Researcher: How does a nanobody cover helices where exposed leucines and valines lie among charged and polar side chains? That is the problem at this site on a dockerin type I domain-containing protein from Ruegeria.

Target: MPDGIFSGELEIVKSYDIDSYKVSSLDALQILRIAVGLDPTFGPATPENLIAADLNQDGIVSSMDALIVLRNAVGLPTEYPARWVFLDAETDLSAISETNVRYVSGTQVTVTDGEFATEMTSILLGNIEVI

Starting nanobody: QVQLQESGGGLVQAGGSLRLSCTTSGLNLEESVLSWFRQAPGEEREFVGAIIWLGGLTDYADSVKGRFTISRDNAKNTFYLQMNSLKTEDTAVYYCAADTYDPDDPGKKVTYWGQGTQVTVSS

The predicted pose of the binder on its target:
Amino acid sequence: MPDGIFSGELEIVKSYDIDSYKVSSLDALQILRIAVGLDPTFGPATPENLIAADLNQDGIVSSMDALIVLRNAVGLPTEYPARWVFLDAETDLSAISETNVRYVSGTQVTVTDGEFATEMTSILLGNIEVI
Amino acid sequence: QVQLQESGGGLVQAGGSLRLSCTTSGLNLEESVLSWFRQAPGEEREFVGAIIWLGGLTDYADSVKGRFTISRDNAKNTFYLQMNSLKTEDTAVYYCAADTYDPDDPGKKVTYWGQGTQVTVSS
Repeated sequence: MPDGIFSGELEIVKSYDIDSYKVSSLDALQILRIAVGLDPTFGPATPENLIAADLNQDGIVSSMDALIVLRNAVGLPTEYPARWVFLDAETDLSAISETNVRYVSGTQVTVTDGEFATEMTSILLGNIEVI
Repeated sequence: QVQLQESGGGLVQAGGSLRLSCTTSGLNLEESVLSWFRQAPGEEREFVGAIIWLGGLTDYADSVKGRFTISRDNAKNTFYLQMNSLKTEDTAVYYCAADTYDPDDPGKKVTYWGQGTQVTVSS
């Protein structure tokens, strides 16, 4: 290998001190607003908000996602639990829209001296508002 | 000041029907999710169903789905729980609740609860 590139599984350790881990029924409201063409109550949705809103990962923010989040928030069973996804911090999210939620999760790292450092963005699917 | 008040509870025979009402005041309902919960003696409070006021989207616990229906009356700031085909296991105190934003601190999430209304289903 001319450049010494290796690929491997990255273990992600997230902070458990963050009180915003839990989805609420108000997240379902915000997702429904997005789905019907309104802004969330706190302002225009960011690309990160749109990724978090697409729980069934079908690429579209819809009222189905609002129902999925509501079920998560109230403890009802669902095929799509609230869960973390991780993106390379350098990922270009500028093309993300309500009807085009496409992104690549994970990252590739190059290990040259037995150590590496990388930056990732963590997004909790279902959590639209972060405290 | 936010208030939620349940009404319509009472005694009903198994197989019967009952309609609960929850009248709200002081809420921005367009920014609220309204719910019914119930609690039988010695048990944890159990989710029954919810309505997202904007758009009227509803969902229910599996134990009541098909028998219970939530509806709303925009003009009266009231939402309802229509309970059909009642069973003795539906006996509980029923509470309405609102998840919303604090009117005095608009970024702050808050839940308001009603006082509860008793529903008793006799065999």

Modeller: All structures and binding effects here come from prediction, not laboratory measurement. Changes are always in the nanobody, which is numbered sequentially rather than by an antibody scheme.

Researcher: The first step is D59→Q + K109→T. D59 in CDR2 touches target L67 and salt-bridges R71; K109 in CDR3 touches target L26 and salt-bridges E129. What does the pair do to the strength of the complex?

Modeller: It is predicted to weaken it. No reliable pose emerges. Losing either salt bridge could be responsible.

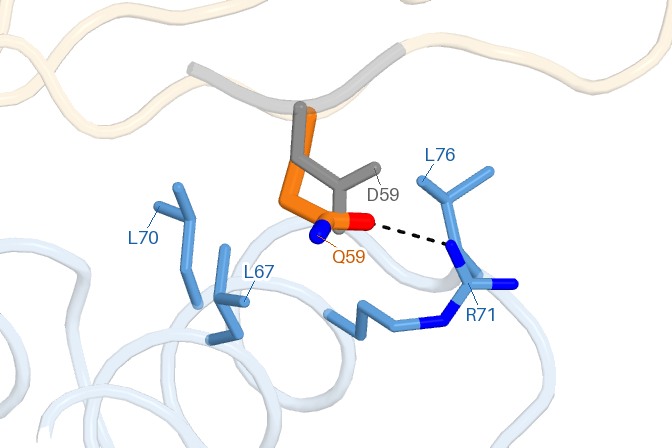
D59→Q beside target L67, L70 and R71, with the old side chain gray, the new one orange and target residues blue. In every panel, a dashed line is a polar contact in that particular model; the text counts only contacts that most of the models share.

Researcher: E31 in CDR1 touches target T41, and L57 in CDR2 meets target L32 and L67. Does E31→T + L57→W bind more tightly than the running best?

Modeller: No, about as tightly in the prediction, so neither is kept. T31 retains target T41, while W57 keeps only L67. Elsewhere, binder L54 loses target L29 and binder Y101 loses target E129. The added bulk appears to reach nothing new.

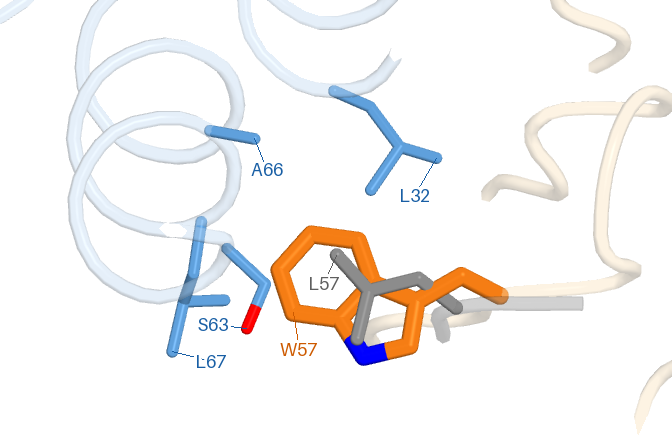
L57→W near target L32 and L67.

Researcher: T100 in CDR3 only grazes target L26. Which way does T100→S shift affinity?

Modeller: Neither way; predicted affinity is about unchanged, and threonine stays. Serine is equally peripheral, so the methyl group probably contributes little.

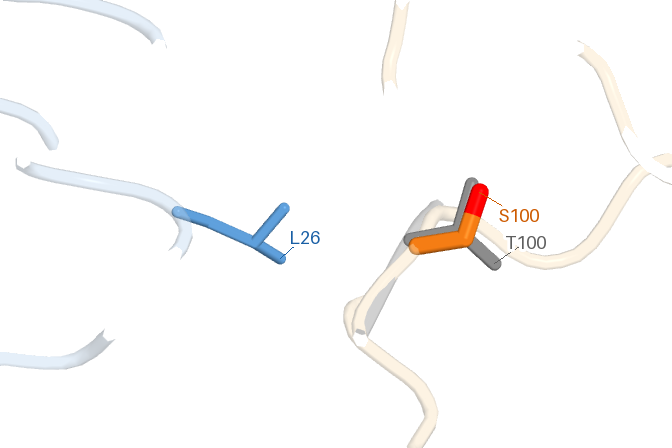
T100→S beside target L26.

Researcher: Is binding gained or reduced with K109→E, replacing the lysine against target L26 and E129?

Modeller: Reduced, the prediction says. The variant has no dependable placement, but a carboxylate near target E129 and D27 would plausibly be repelled.

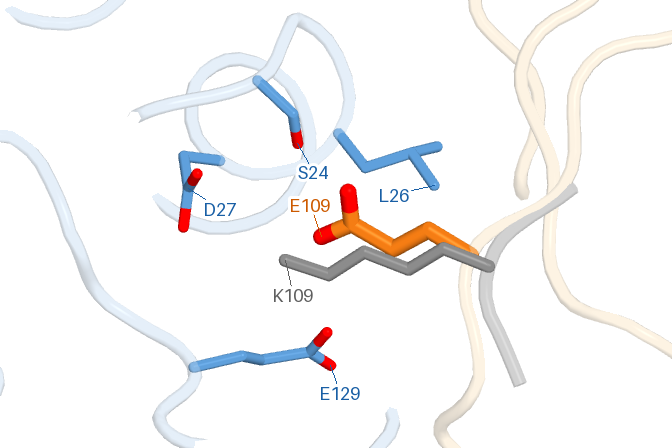
K109→E overlaid on the earlier pose, near target L26, D27 and E129.

Researcher: L54 in CDR2 rests against target L29 and R33. What does L54→I do to the complex?

Modeller: Nothing notable to its computed strength, so leucine stays. I54 keeps target R33 but loses L29, which binder V33 picks up, perhaps compensating.

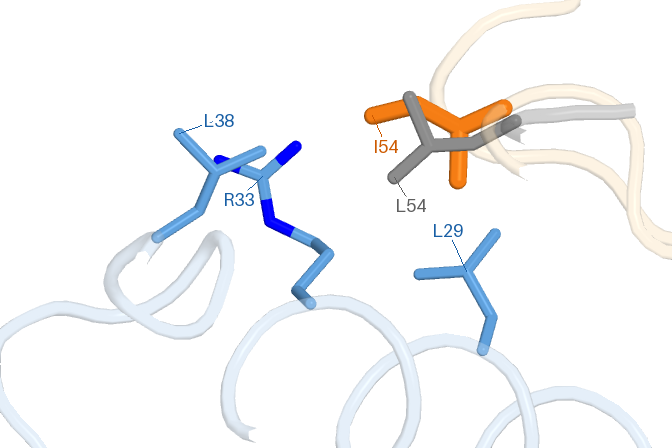
L54→I among target L29, R33 and L38.

Researcher: T58 in CDR2 skims target L67. Y101 in CDR3 touches target L26 and E129, and hydrogen-bonds to Q30 and E129. Does T58→R + Y101→W bind more tightly?

Modeller: No, less tightly as modelled, with no trustworthy pose. Tryptophan lacks tyrosine's hydroxyl, though the new arginine could also be responsible.

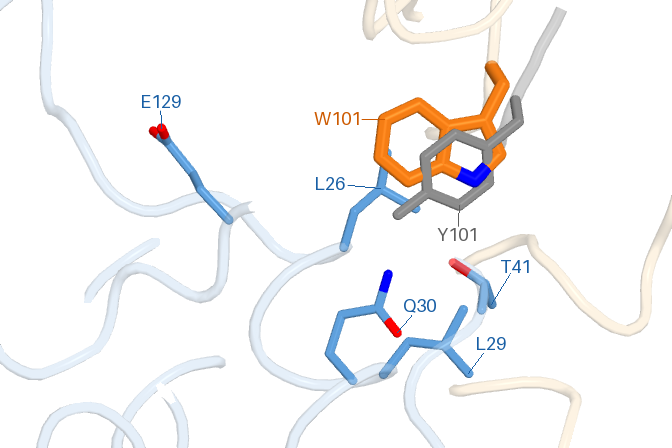
Y101→W near target L26, Q30 and E129.

Researcher: E30→D + Y101→M replaces that same tyrosine and a CDR1 glutamate that brushes target L29. Which way does affinity move?

Modeller: Downward, by prediction. The pose is uncertain. Losing the ring and its hydrogen bonds is a plausible cause, but the two changes cannot be separated.

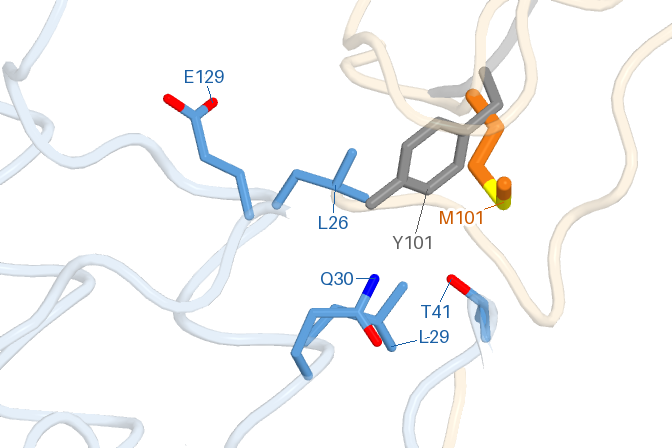
Y101→M near target L26, Q30 and E129.

Researcher: Is binding gained or reduced with L57→Q, at the leucine touching target L32 and L67?

Modeller: Gained in the prediction, making this the running best. Q57 keeps target L32 and releases L67. A large hydrophobe may be unnecessary here, though the contacts don't explain the gain.

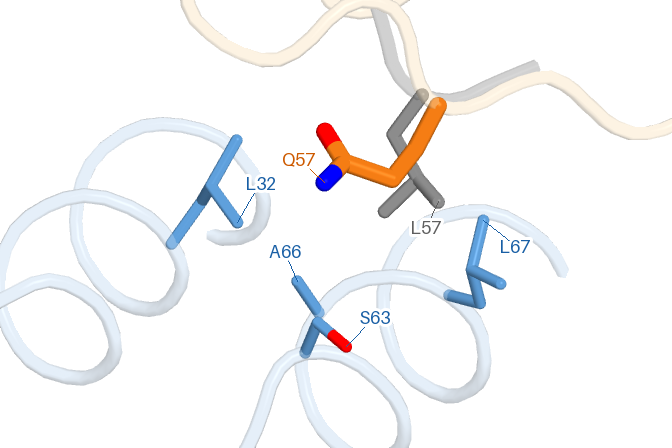
L57→Q beside target L32, S63 and L67.

Researcher: D59 now lies against target R71, forming a salt bridge. What does D59→N do to the complex?

Modeller: It is expected to weaken it, and no clear pose results. Asparagine has a similar size without the charge, suggesting that the salt bridge matters in this design.

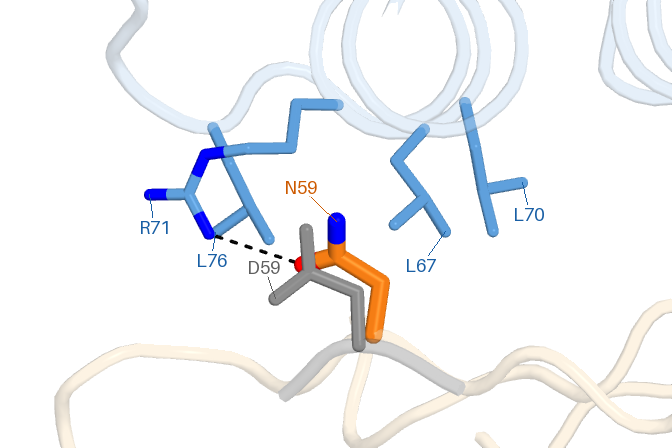
D59→N near target L67, L70, R71 and L76.

Researcher: Q57 touches target L32. Does Q57→A bind more tightly than the running best?

Modeller: No, about as tightly as computed, so glutamine stays. A57 just grazes target L67, while binder K109 trades target E129 for a salt bridge to D27 and a hydrogen bond to S24. Removing leucine may have mattered more than adding an amide.

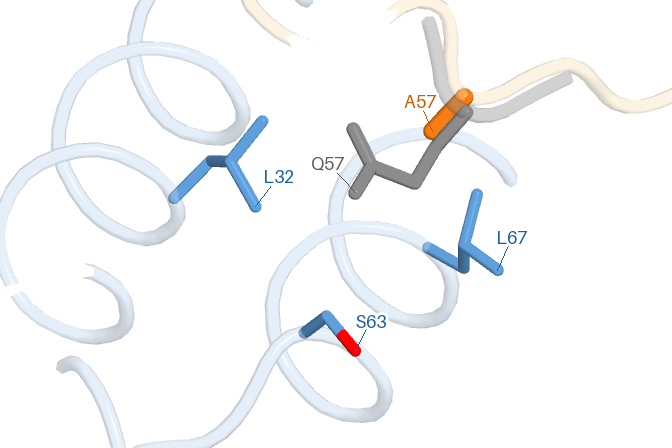
Q57→A near target L32, S63 and L67.

Researcher: Which way does L54→F shift affinity, given leucine's contacts with target L29 and R33?

Modeller: Upward; predicted affinity rises, and F54 joins Q57 in the running best. The ring meets target L32, R33, V36 and L38, and binder K109 gains a salt bridge to target D27. Phenylalanine probably spans this nonpolar patch better than leucine or isoleucine.

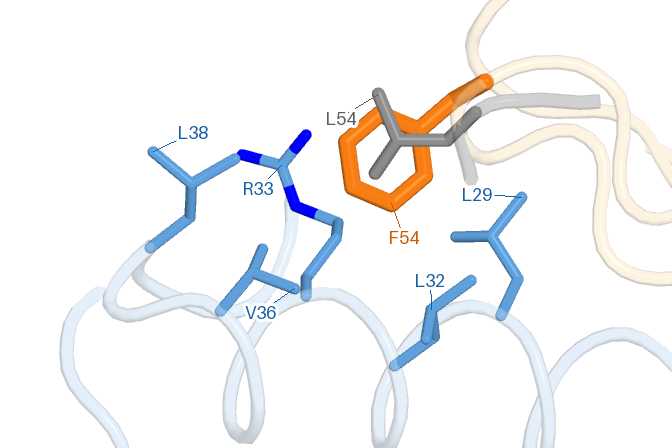
L54→F among target L29, L32, R33, V36 and L38.

Researcher: V33 in CDR1 touches target S25; Y101 now touches target L26 and hydrogen-bonds to Q30. Is binding gained or reduced with V33→F + Y101→F?

Modeller: Greatly reduced in the prediction, without a credible pose. Crowding at binder position 33, the missing hydroxyl, or both could explain it.

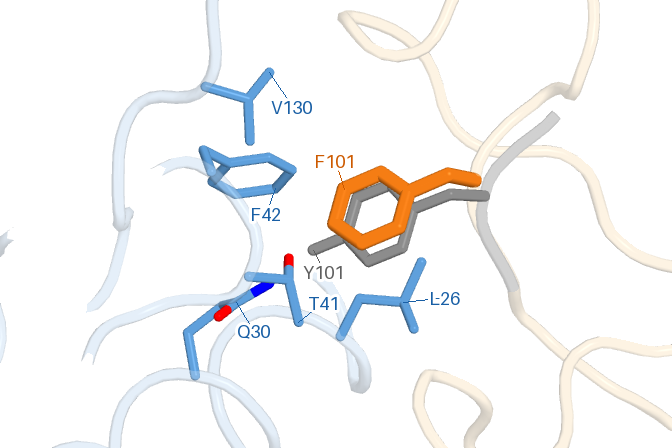
Y101→F overlaid on the earlier pose, near target L26 and Q30.

Researcher: D99 in CDR3 hydrogen-bonds to target S25 and touches L26. What does D99→M + Y101→F, with that same tyrosine change, do to the complex?

Modeller: It weakens the modelled complex. Both new residues still touch target L26, but the hydrogen bonds to S25 and Q30 disappear. Nonpolar contact alone seems a poor substitute.

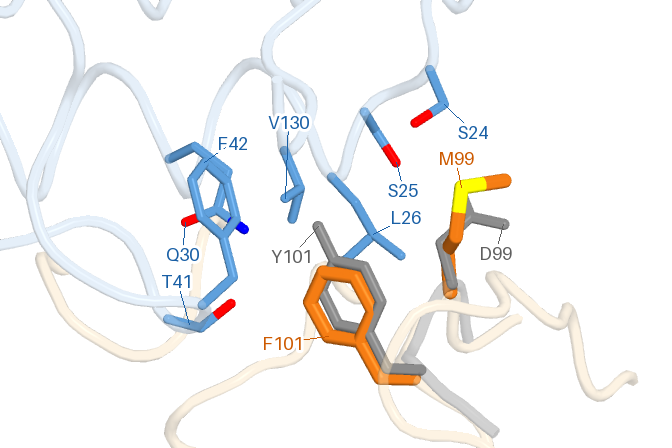
D99→M + Y101→F around target S25, L26 and Q30.

Researcher: Does V33→I + Y101→I bind more tightly, replacing the valine at target S25 and the tyrosine at target L26 and Q30?

Modeller: No, far less tightly by prediction, and its placement is unresolved. Isoleucine cannot supply tyrosine's hydrogen bond. Both large drops also involve enlarging binder V33, which hints at limited room there.

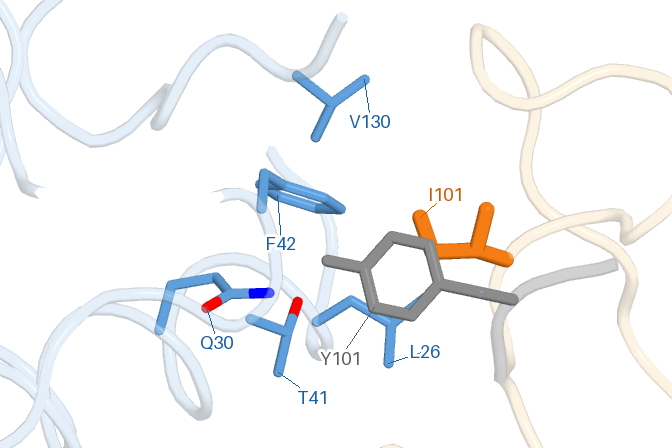
Y101→I overlaid on the earlier pose, near target L26 and Q30.

Researcher: G55 in CDR2 hardly reaches target L32, and D59 still pairs with target R71. Which way does G55→A + D59→N shift affinity?

Modeller: Upward in the prediction, and both are kept. A55 settles against target L32, N59 touches target L67, L70 and R71, and F54 gains target L29. Binder K65 also no longer sits near the like-charged target R71. Broader packing may outweigh the lost salt bridge. D59→N alone fares worse, but that step precedes F54, so alanine cannot take sole credit.

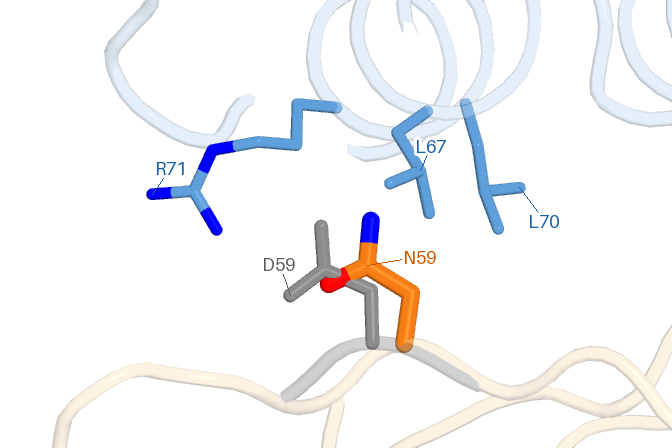
D59→N beside target L67, L70 and R71.

Researcher: Which design is best overall?

Modeller: The one carrying L54→F + G55→A + L57→Q + D59→N. It is predicted to bind far better than the start, with moderate confidence in its interface.

Final nanobody: QVQLQESGGGLVQAGGSLRLSCTTSGLNLEESVLSWFRQAPGEEREFVGAIIWFAGQTNYADSVKGRFTISRDNAKNTFYLQMNSLKTEDTAVYYCAADTYDPDDPGKKVTYWGQGTQVTVSS

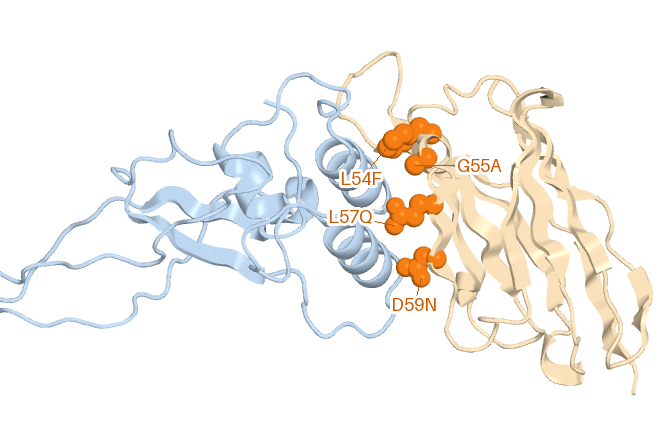
The final complex, target pale blue and binder pale orange, with side chains that differ from the start as orange spheres.

Researcher: What does this target want from a binder?

Modeller: The predictions favor nonpolar CDR2 coverage around target L29, L32 and V36, supplied by I52, an aromatic F54 and a small A55. Glutamine or alanine suits position 57 better than a large hydrophobe. Position 59 favors aspartate in the earlier designs and accepts asparagine alongside F54 and A55. In the framework, F47 covers target V74 and L76, and D62 pairs with target R71, though neither is varied.

In CDR3, they favor polar partners around target L26: D99 for target S25, Y101 for target Q30, and a positive K109 for the nearby acidic residues. They argue against reversing that charge, replacing Y101 or enlarging V33, although the last two warnings rest only on paired changes.